Mutating a minibinder against dephospho-CoA kinase

The target was dephospho-CoA kinase from Candidatus Berkelbacteria.

Target sequence: MIIGITGLLGAGKDTVAEILVKKNFAHFSLSNEVRYELKKAKIPETIDNLVAMGIKIKNQFGFAELAKRALKKCQGKNCVLTSIRTTDEVKYLQNKKNFILLNISCPAKIRHKRILKRNRPSDQAFKIFHKFIEKEREQFFGTGAKLNLQATIKMSDLTIDNSHDIKELKRKIDEIIQKLY

Starting minibinder: SEEEAEKFLEQFEQLFKWTLQIIKEALESGDDDEEELKDLIKYFKKVLEEMVKERPEPGLSSGVMKYAKNALSFIDKLFKAGMEEVAELLEEY

Modelled complex:
């Protein structure tokens, strides 16, 4: 069984992955395939370098290459795949047997509070709620050269509401796993 | 063109509905004071106004422009309203 995770910033995607790992799923991130290439090339991990390397990989090997590499690492295991960001990646994975894409949803105010609690360096610009919403608009609707997460999320097979506590999230994940088997 | 007008209407409607949903979530949270809510609505008002200003001018039908103008009028009404009135206006919509 291969489970893909998508959703907006602060929705709790990593928490879902951690719960699945405790249920013996192996976790592979598509973005780590890019980081691995940067490390091999001895290129520093910056946002610009991640974007440039991602483009290089897609141009050289195809638009679904990151998904192919992550899936290859699954090899007969139950897997959770994170950092699924494009419709090309989803299309590739959905053509495989036993794949399901989960969208993790949560109201924007709750997601904003979760981002503030994480206190990552990249999150400092989002202290004010409407600045967080401005960033989300760019990513969700794809303004400028940004990814269109709206289109990717629309391709999900199931949506999990993560607006409550961890117990509720675990119960919802248990129900989904039971239905898949 | 007609195709450009339909695409504009679809994109504008999605954005407008998304702005209303975010305002509803902010009200339901209870975390914002009136000034914070006004700042959020002001941001949305600016975004919607800019989208209408940058529209494909020759391709917009009167129906598309009527929808856009009604939406801009509504967001402006929300901006000018007090906190309790915003909640009432959103229920009516």
């Amino acid at each position: 069984m291969i489970i893909g995770i998508t959703g907006l910033l602060g929705a709790g995607k990593d928490t879902v992955a951690e719960i699945l790992v405790k249920k013996n799923f192996a976790h592979f991130s598509l973005s780590n395939e890019v980081r691995y290439e940067l490390k091999k090339a001895k290129i520093p991990e910056t946002i610009d370098n991640l974007v440039a390397m991602g483009i290089k990989i897609k141009n050289q090997f195809g638009f679904a290459e990151l998904a192919k590499r992550a899936l290859k690492k699954c090899q007969g295991k139950n897997c959770v795949l994170t950092s699924i960001r494009t419709t090309d990646e989803v299309k590739y994975l959905q053509n495989k047997k036993n794949f399901i894409l989960l969208n993790i949803s949560c109201p924007a105010k709750i997601r904003h509070k979760r981002i503030l609690k994480r206190n990552r360096p990249s999150d400092q610009a989002f202290k004010i709620f409407h600045k967080f919403i401005e960033k989300e608009r760019e990513q969700f609707f794809g303004t400028g050269a940004k990814l269109n997460l709206q289109a990717t999320i629309k391709m999900s097979d199931l949506t999990i509401d993560n607006s409550h506590d961890i117990k509720e999230l675990k119960r919802k994940i248990d129900e989904i796993i039971q239905k898949l088997y | 063109s007609e195709e450009e007008a339909e695409k504009f209407l679809e994109q504008f409607e999605q954005l407008f509905k998304w702005t209303l949903q975010i305002i509803k979530e902010a009200l339901e949270s209870g975390d914002d004071d009136e000034e914070e809510l006004k700042d959020l609505i002001k941001y949305f008002k600016k975004v919607l106004e800019e989208m209408v200003k940058e529209r494909p001018e020759p391709g917009l039908s009167s129906g598309v422009m009527k929808y856009a103008k009604n939406a801009l009028s509504f967001i402006d009404k929300l901006f000018k309203a007090g906190m309790e009135e915003v909640a009432e206006l959103l229920e009516e919509y």

Every structure and binding effect described here was computed, not measured.

Round 1 changed the binder's glutamine 14 to asparagine and glutamate 25 to valine. Both sat on the first helix, where Gln14 grazed the target's Phe141, Gln150 and Lys154, and Glu25 lay against Pro107 and hydrogen-bonded to the backbone of Ala108. Predicted affinity fell sharply, and no reliable complex emerged. Valine's side chain cannot hydrogen-bond, a possible cause.

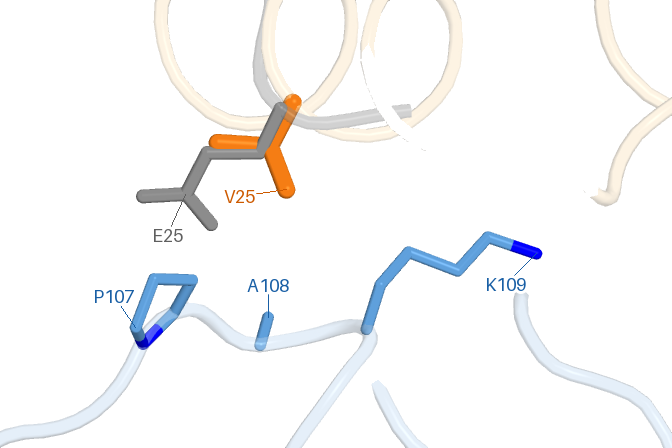
Glutamate 25 to valine, overlaid on the earlier pose near Pro107, Ala108 and Lys109, with the old side chain gray, the new one orange and target residues blue. Throughout, dashed lines are the polar contacts of just the one model drawn; the text follows the consensus of the predictions, so the two can differ.

Round 2, again from the starting design, took tryptophan 18 to methionine and tyrosine 43 to phenylalanine. Trp18 rested on the target's Ile133, Arg137, Phe140 and Phe141, while Tyr43, on the second helix, touched Glu134 and hydrogen-bonded to Arg137. The variant underperformed badly in silico and could not be placed with confidence. A broad ring and a hydroxyl had gone together, so neither could be blamed alone.

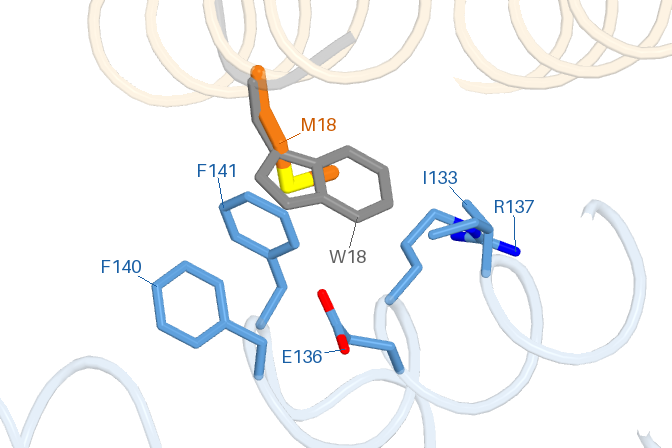
Tryptophan 18 to methionine, overlaid on the earlier pose beside the target's Ile133, Arg137, Phe140 and Phe141.

Round 3 combined leucine 15 to phenylalanine, isoleucine 22 to valine and tyrosine 43 to lysine. Leu15 met the target's Arg137 and Phe141, and Ile22 met Phe129 and Ile133. These mutations were predicted to diminish binding greatly, leaving the pose uncertain. Resizing the hydrophobic residues may have spoiled their fit, and lysine may have been repelled by Arg137.

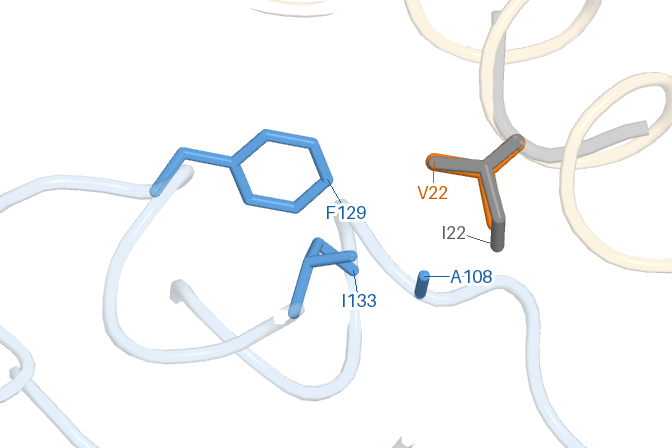
Isoleucine 22 to valine, with the target's Ala108, Phe129 and Ile133.

In round 4 the mutations were tryptophan 18 to glutamine, aspartate 32 to glutamine and tyrosine 43 to histidine. Asp32, in a binder loop, formed a salt bridge with the target's Lys109. Predicted affinity decreased steeply, with no trustworthy pose. Like methionine, glutamine probably covered the target's hydrophobic patch less well than tryptophan.

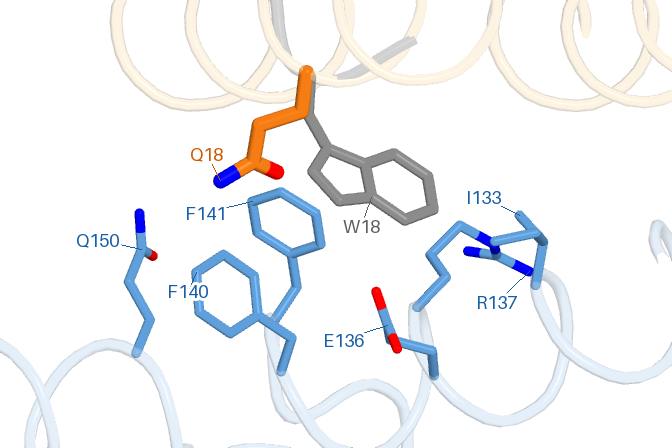
Glutamine in place of tryptophan 18, overlaid on the earlier pose near the target's Ile133, Arg137, Phe140 and Phe141.

Round 5 tried glutamine 14 to serine, glutamate 25 to phenylalanine and alanine 26 to tyrosine. Ala26 only brushed the target's Lys109. This variant fell far short of the starting design in silico and had no dependable binding mode. Adjacent aromatic rings may have crowded the site, and position 25 again lacked a hydrogen-bonding group.

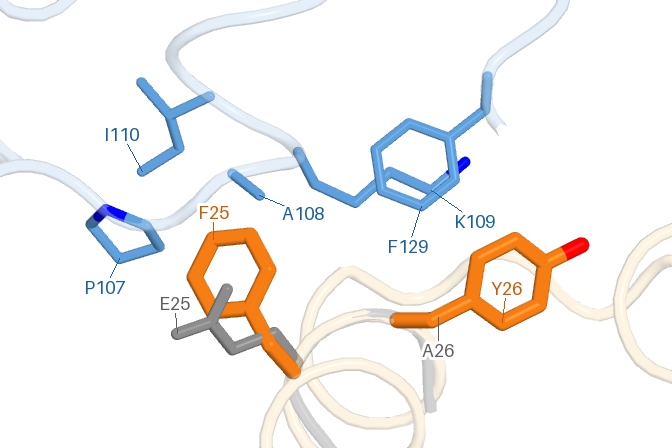
Glutamate 25 to phenylalanine and alanine 26 to tyrosine, overlaid on the earlier pose near the target's Pro107, Ala108, Lys109 and Phe129.

Round 6 brought together glutamine 14 to asparagine, aspartate 32 to asparagine and tyrosine 43 to histidine, altering the residues that reached the target's Lys154, Lys109 and Arg137, respectively. Predicted affinity decreased, though the complex held. Asn32 lost the salt bridge, and His43 touched the target's His130 and hydrogen-bonded to Glu134 instead of Arg137. Since Asn14 and His43 allowed a pose here, suspicion for rounds 1 and 4 shifted toward Val25 and Gln18.

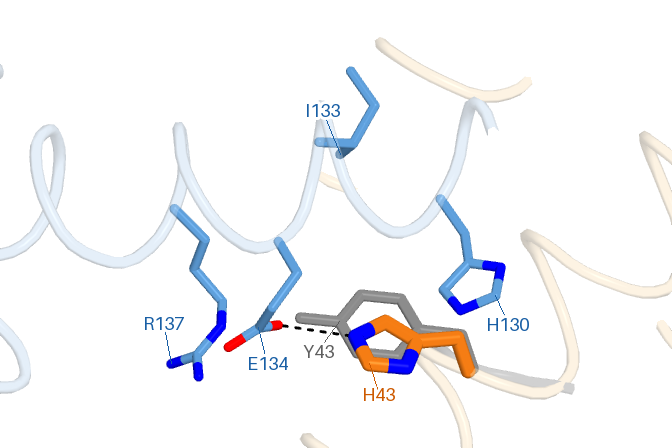
Tyrosine 43 to histidine, with the target's His130, Ile133, Glu134 and Arg137.

Next, round 7 changed alanine 26 to glutamate, aspartate 31 to glutamate and phenylalanine 44 to leucine. The loop residue Asp31 paired with the target's Lys113, and Phe44 leaned on Ile133. The set was predicted to diminish binding severely. Yet Glu31 kept its salt bridge, and Glu26 formed one with Lys109 and reached Phe129. Leu44 hardly reached Ile133, suggesting that lost hydrophobic packing outweighed the added charge pair.

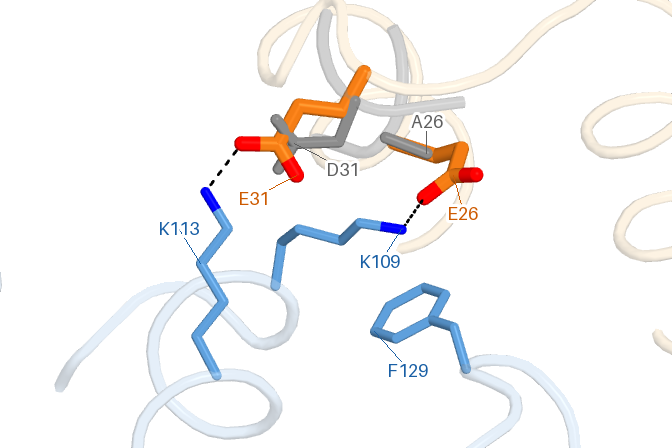
Alanine 26 and aspartate 31 each changed to glutamate, near the target's Lys109, Lys113 and Phe129.

Round 8 took glutamine 14 to aspartate, alanine 26 to leucine and tyrosine 43 to serine, replacing two marginal contacts and the hydrogen-bond partner of the target's Arg137. The variant outperformed the start in silico and became the working design. Asp14 hydrogen-bonded to the target's Gln150 and formed a salt bridge with Lys154, Leu26 settled against Lys109 and Phe129, and Ser43 made no lasting contact. The binder's Glu36 took over the Lys109 salt bridge from Asp32 and touched Phe129, while its Asp39 met His130. Better charge pairing and fuller packing may both have helped.

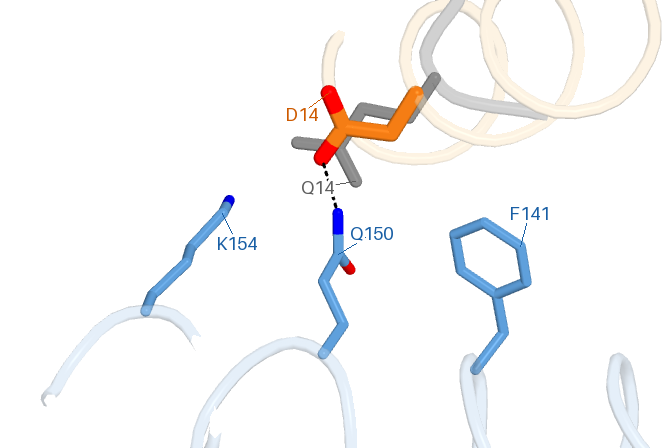
Glutamine 14 to aspartate, with the target's Phe141, Gln150 and Lys154.

Round 9 added serine 29 to asparagine and valine 47 to alanine. Ser29, on the first helix, touched the target's Lys109, and Val47, on the second, touched Arg137. Predicted affinity increased, so both mutations joined the working design. Asn29 reached Ile110 as well as Lys109 and made a backbone hydrogen bond to Lys113, while Ala47 still met Arg137. Elsewhere, the binder's Trp18 gained contact with Glu136, Ile22 met Ala108, and Ser43 hydrogen-bonded to Glu134, although Asp14 no longer showed its salt bridge. The pair may have let the helices seat more closely.

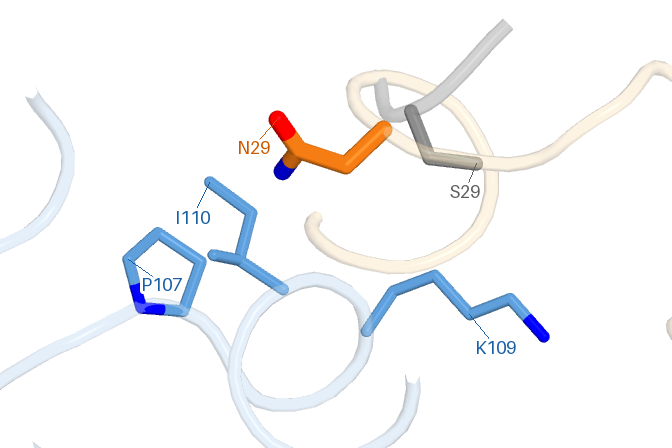
Serine 29 to asparagine, with the target's Pro107, Lys109 and Ile110.

Round 10 changed lysine 24 to arginine and glutamate 57 to glutamine, neither in regular contact with the target. Predicted affinity was essentially unchanged, and the working design stayed. The new side chains also remained clear of the target, which probably explained the indifference.

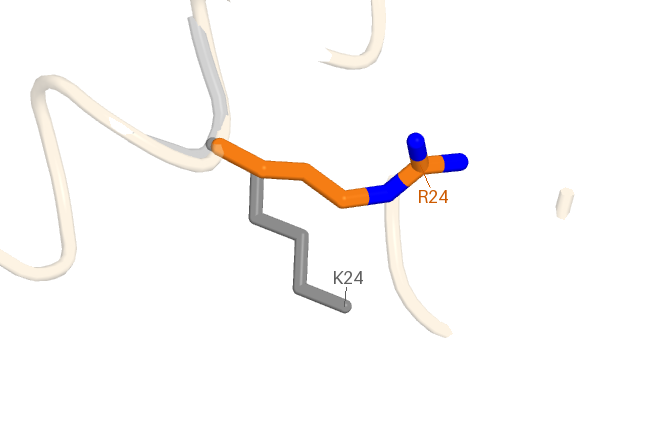
Lysine 24 to arginine, with no target residue close enough to draw.

Round 11 tried isoleucine 22 to threonine, leucine 26 to alanine and leucine 40 to glutamate. All three touched the target's Phe129, with Ile22 and Leu40 also on Ile133 and Leu40 on His130. The variant underperformed the working design by a wide margin in silico, without a credible pose. Smaller or polar replacements likely broke up the hydrophobic cluster, and burying a glutamate there would be costly.

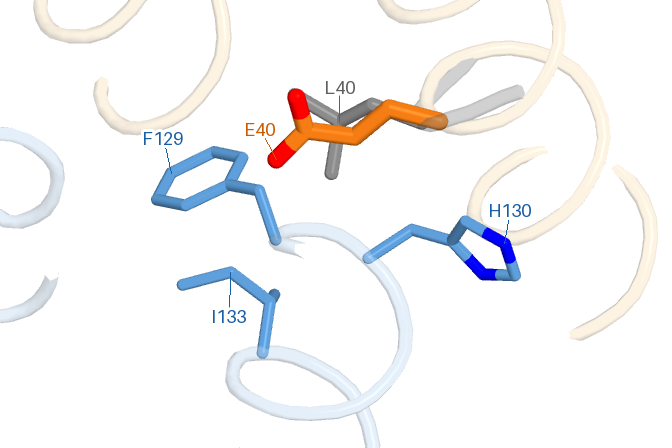
Leucine 40 to glutamate, overlaid on the earlier pose beside the target's Phe129, His130 and Ile133.

In round 12 came leucine 15 to phenylalanine, glutamate 25 to methionine and glycine 30 to tyrosine. Gly30 sat in a binder loop, skimming the target's Lys109 and Lys113. Predicted affinity dropped drastically, and the placement became unreliable. Tyrosine could have strained the loop, but the variant also repeated Phe15 and a nonpolar residue at 25, both seen in earlier losses.

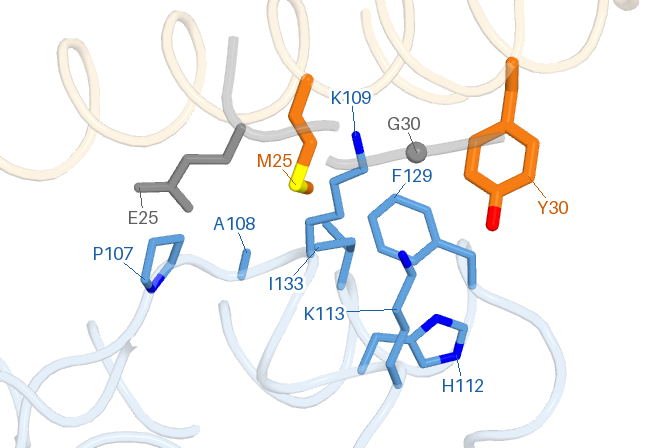
Glutamate 25 to methionine and glycine 30 to tyrosine, near the target's Pro107, Ala108, Lys109 and Lys113.

Round 13 combined leucine 9 to phenylalanine, asparagine 29 to serine and serine 43 to tyrosine. Leu9 was off the interface, Asn29 met the target's Lys109, Ile110 and Lys113, and Ser43 bonded to Glu134. The variant roughly matched the working design in silico and was not kept. Ser29 touched only Lys109, and the binder's Ile22 and Ala47 lost Ala108 and Arg137, respectively. Tyr43 regained its hydrogen bond to Arg137 and lay against His130 and Glu134, perhaps offsetting those losses.

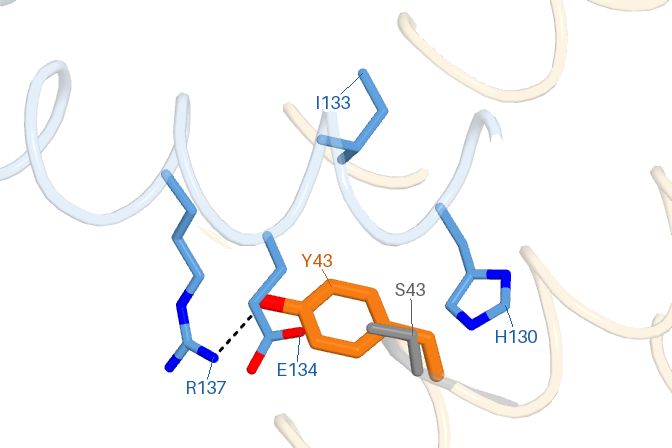
Serine 43 to tyrosine, with the target's His130, Ile133, Glu134 and Arg137.

Round 14 changed isoleucine 22 to leucine, leucine 40 to histidine and alanine 47 to leucine. The first two flanked the target's Phe129 and Ile133, and Ala47 faced Arg137. The combination was predicted to diminish binding heavily, and no convincing complex formed. Altered shape at 22, polarity at 40 or bulk at 47 could each have disturbed a snug fit.

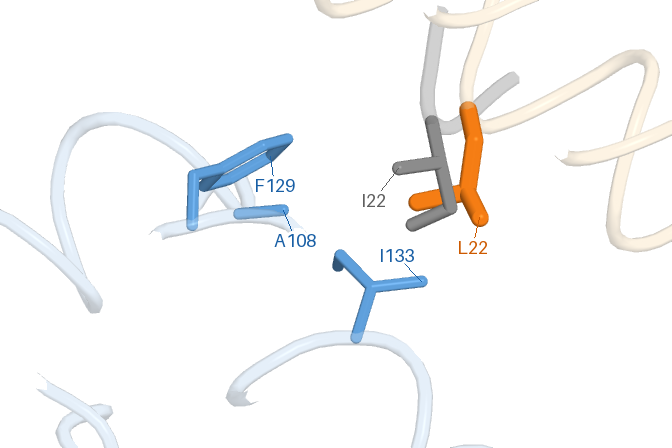
Isoleucine 22 to leucine, with the target's Ala108, Phe129 and Ile133.

Round 15 paired asparagine 29 to serine, at the contact with the target's Lys109, Ile110 and Lys113, with proline 56 to aspartate, in a loop off the interface. Predicted affinity decreased. Ser29 again held only Lys109, this time without Tyr43 to compensate. That suggested a benefit from asparagine, although losing the proline might also have mattered.

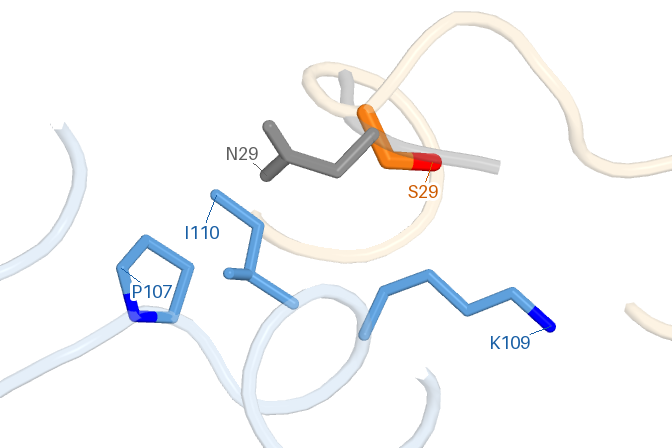
Asparagine 29 to serine, with the target's Pro107, Lys109 and Ile110.

Round 16 took aspartate 14 to glutamate, glutamate 36 to aspartate and alanine 47 to valine. Asp14 bonded to the target's Gln150, Glu36 engaged Lys109 and Phe129, and Ala47 touched Arg137. In silico, the variant underperformed dramatically. Glu14 kept its hydrogen bond and gained a salt bridge to Lys154, and Val47 still met Arg137, but Asp36 lost its partners, probably for lack of reach. The binder's Asn29 also let go of Ile110 and Lys113, and Ile22 of Ala108.

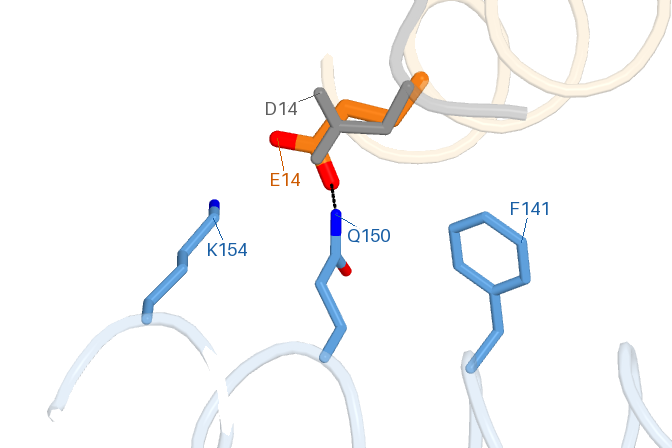
Aspartate 14 to glutamate, with the target's Phe141, Gln150 and Lys154.

Round 17 tried leucine 15 to glutamine, glutamate 25 to glutamine and valine 64 to threonine. Leu15 lay on the target's Arg137 and Phe141, Glu25 met Pro107 and Ala108, and Val64, on the third helix, was away from the target. The mutations were predicted to diminish binding. Gln25 preserved the contacts of glutamate, and Gln15 hydrogen-bonded to Arg137 while still touching Phe141. However, the binder's Ile22 lost Phe129 and Asn29 lost Lys109 and Lys113, hinting that the first helix had shifted.

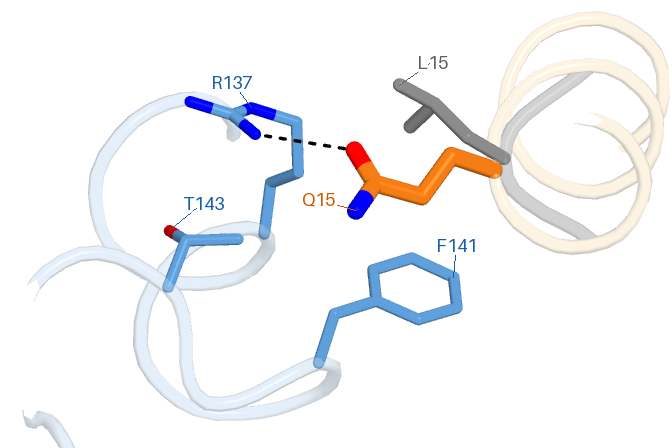
Leucine 15 to glutamine, with the target's Arg137, Phe141 and Thr143.

The best design overall was the one from round 9, which carried Asp14, Leu26, Asn29, Ser43 and Ala47 and had a confidently predicted interface.

Final sequence: SEEEAEKFLEQFEDLFKWTLQIIKELLENGDDDEEELKDLIKSFKKALEEMVKERPEPGLSSGVMKYAKNALSFIDKLFKAGMEEVAELLEEY

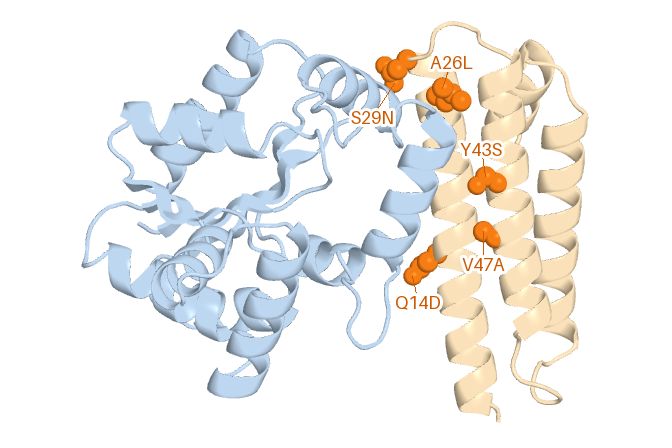
The final complex, with the target pale blue, the binder pale orange and side chains that differ from the start as orange spheres.

The predictions favored a closely fitted hydrophobic center: binder Trp18 across the target's Ile133, Arg137, Phe140 and Phe141, Leu15 beside it, and Ile22, Leu26, Leu40 and Phe44 around Phe129 and Ile133. At the rim they favored acids, with Asp14 near the target's Gln150 and Lys154, Asp31 at Lys113, and Glu36 long enough to reach Lys109. Binder position 25 appeared to need a hydrogen-bonding side chain for the backbone of Ala108, position 29 suited asparagine, and position 47 suited a small residue. Position 43 accepted serine or tyrosine, depending on the accompanying mutations.

Since mutations always came in groups, these preferences remained inferences. The predictions argued against shrinking, reshaping or adding polarity to the center, putting nonpolar residues at 25 and shortening Glu36. Extra salt bridges did not rescue variants that lost packing elsewhere.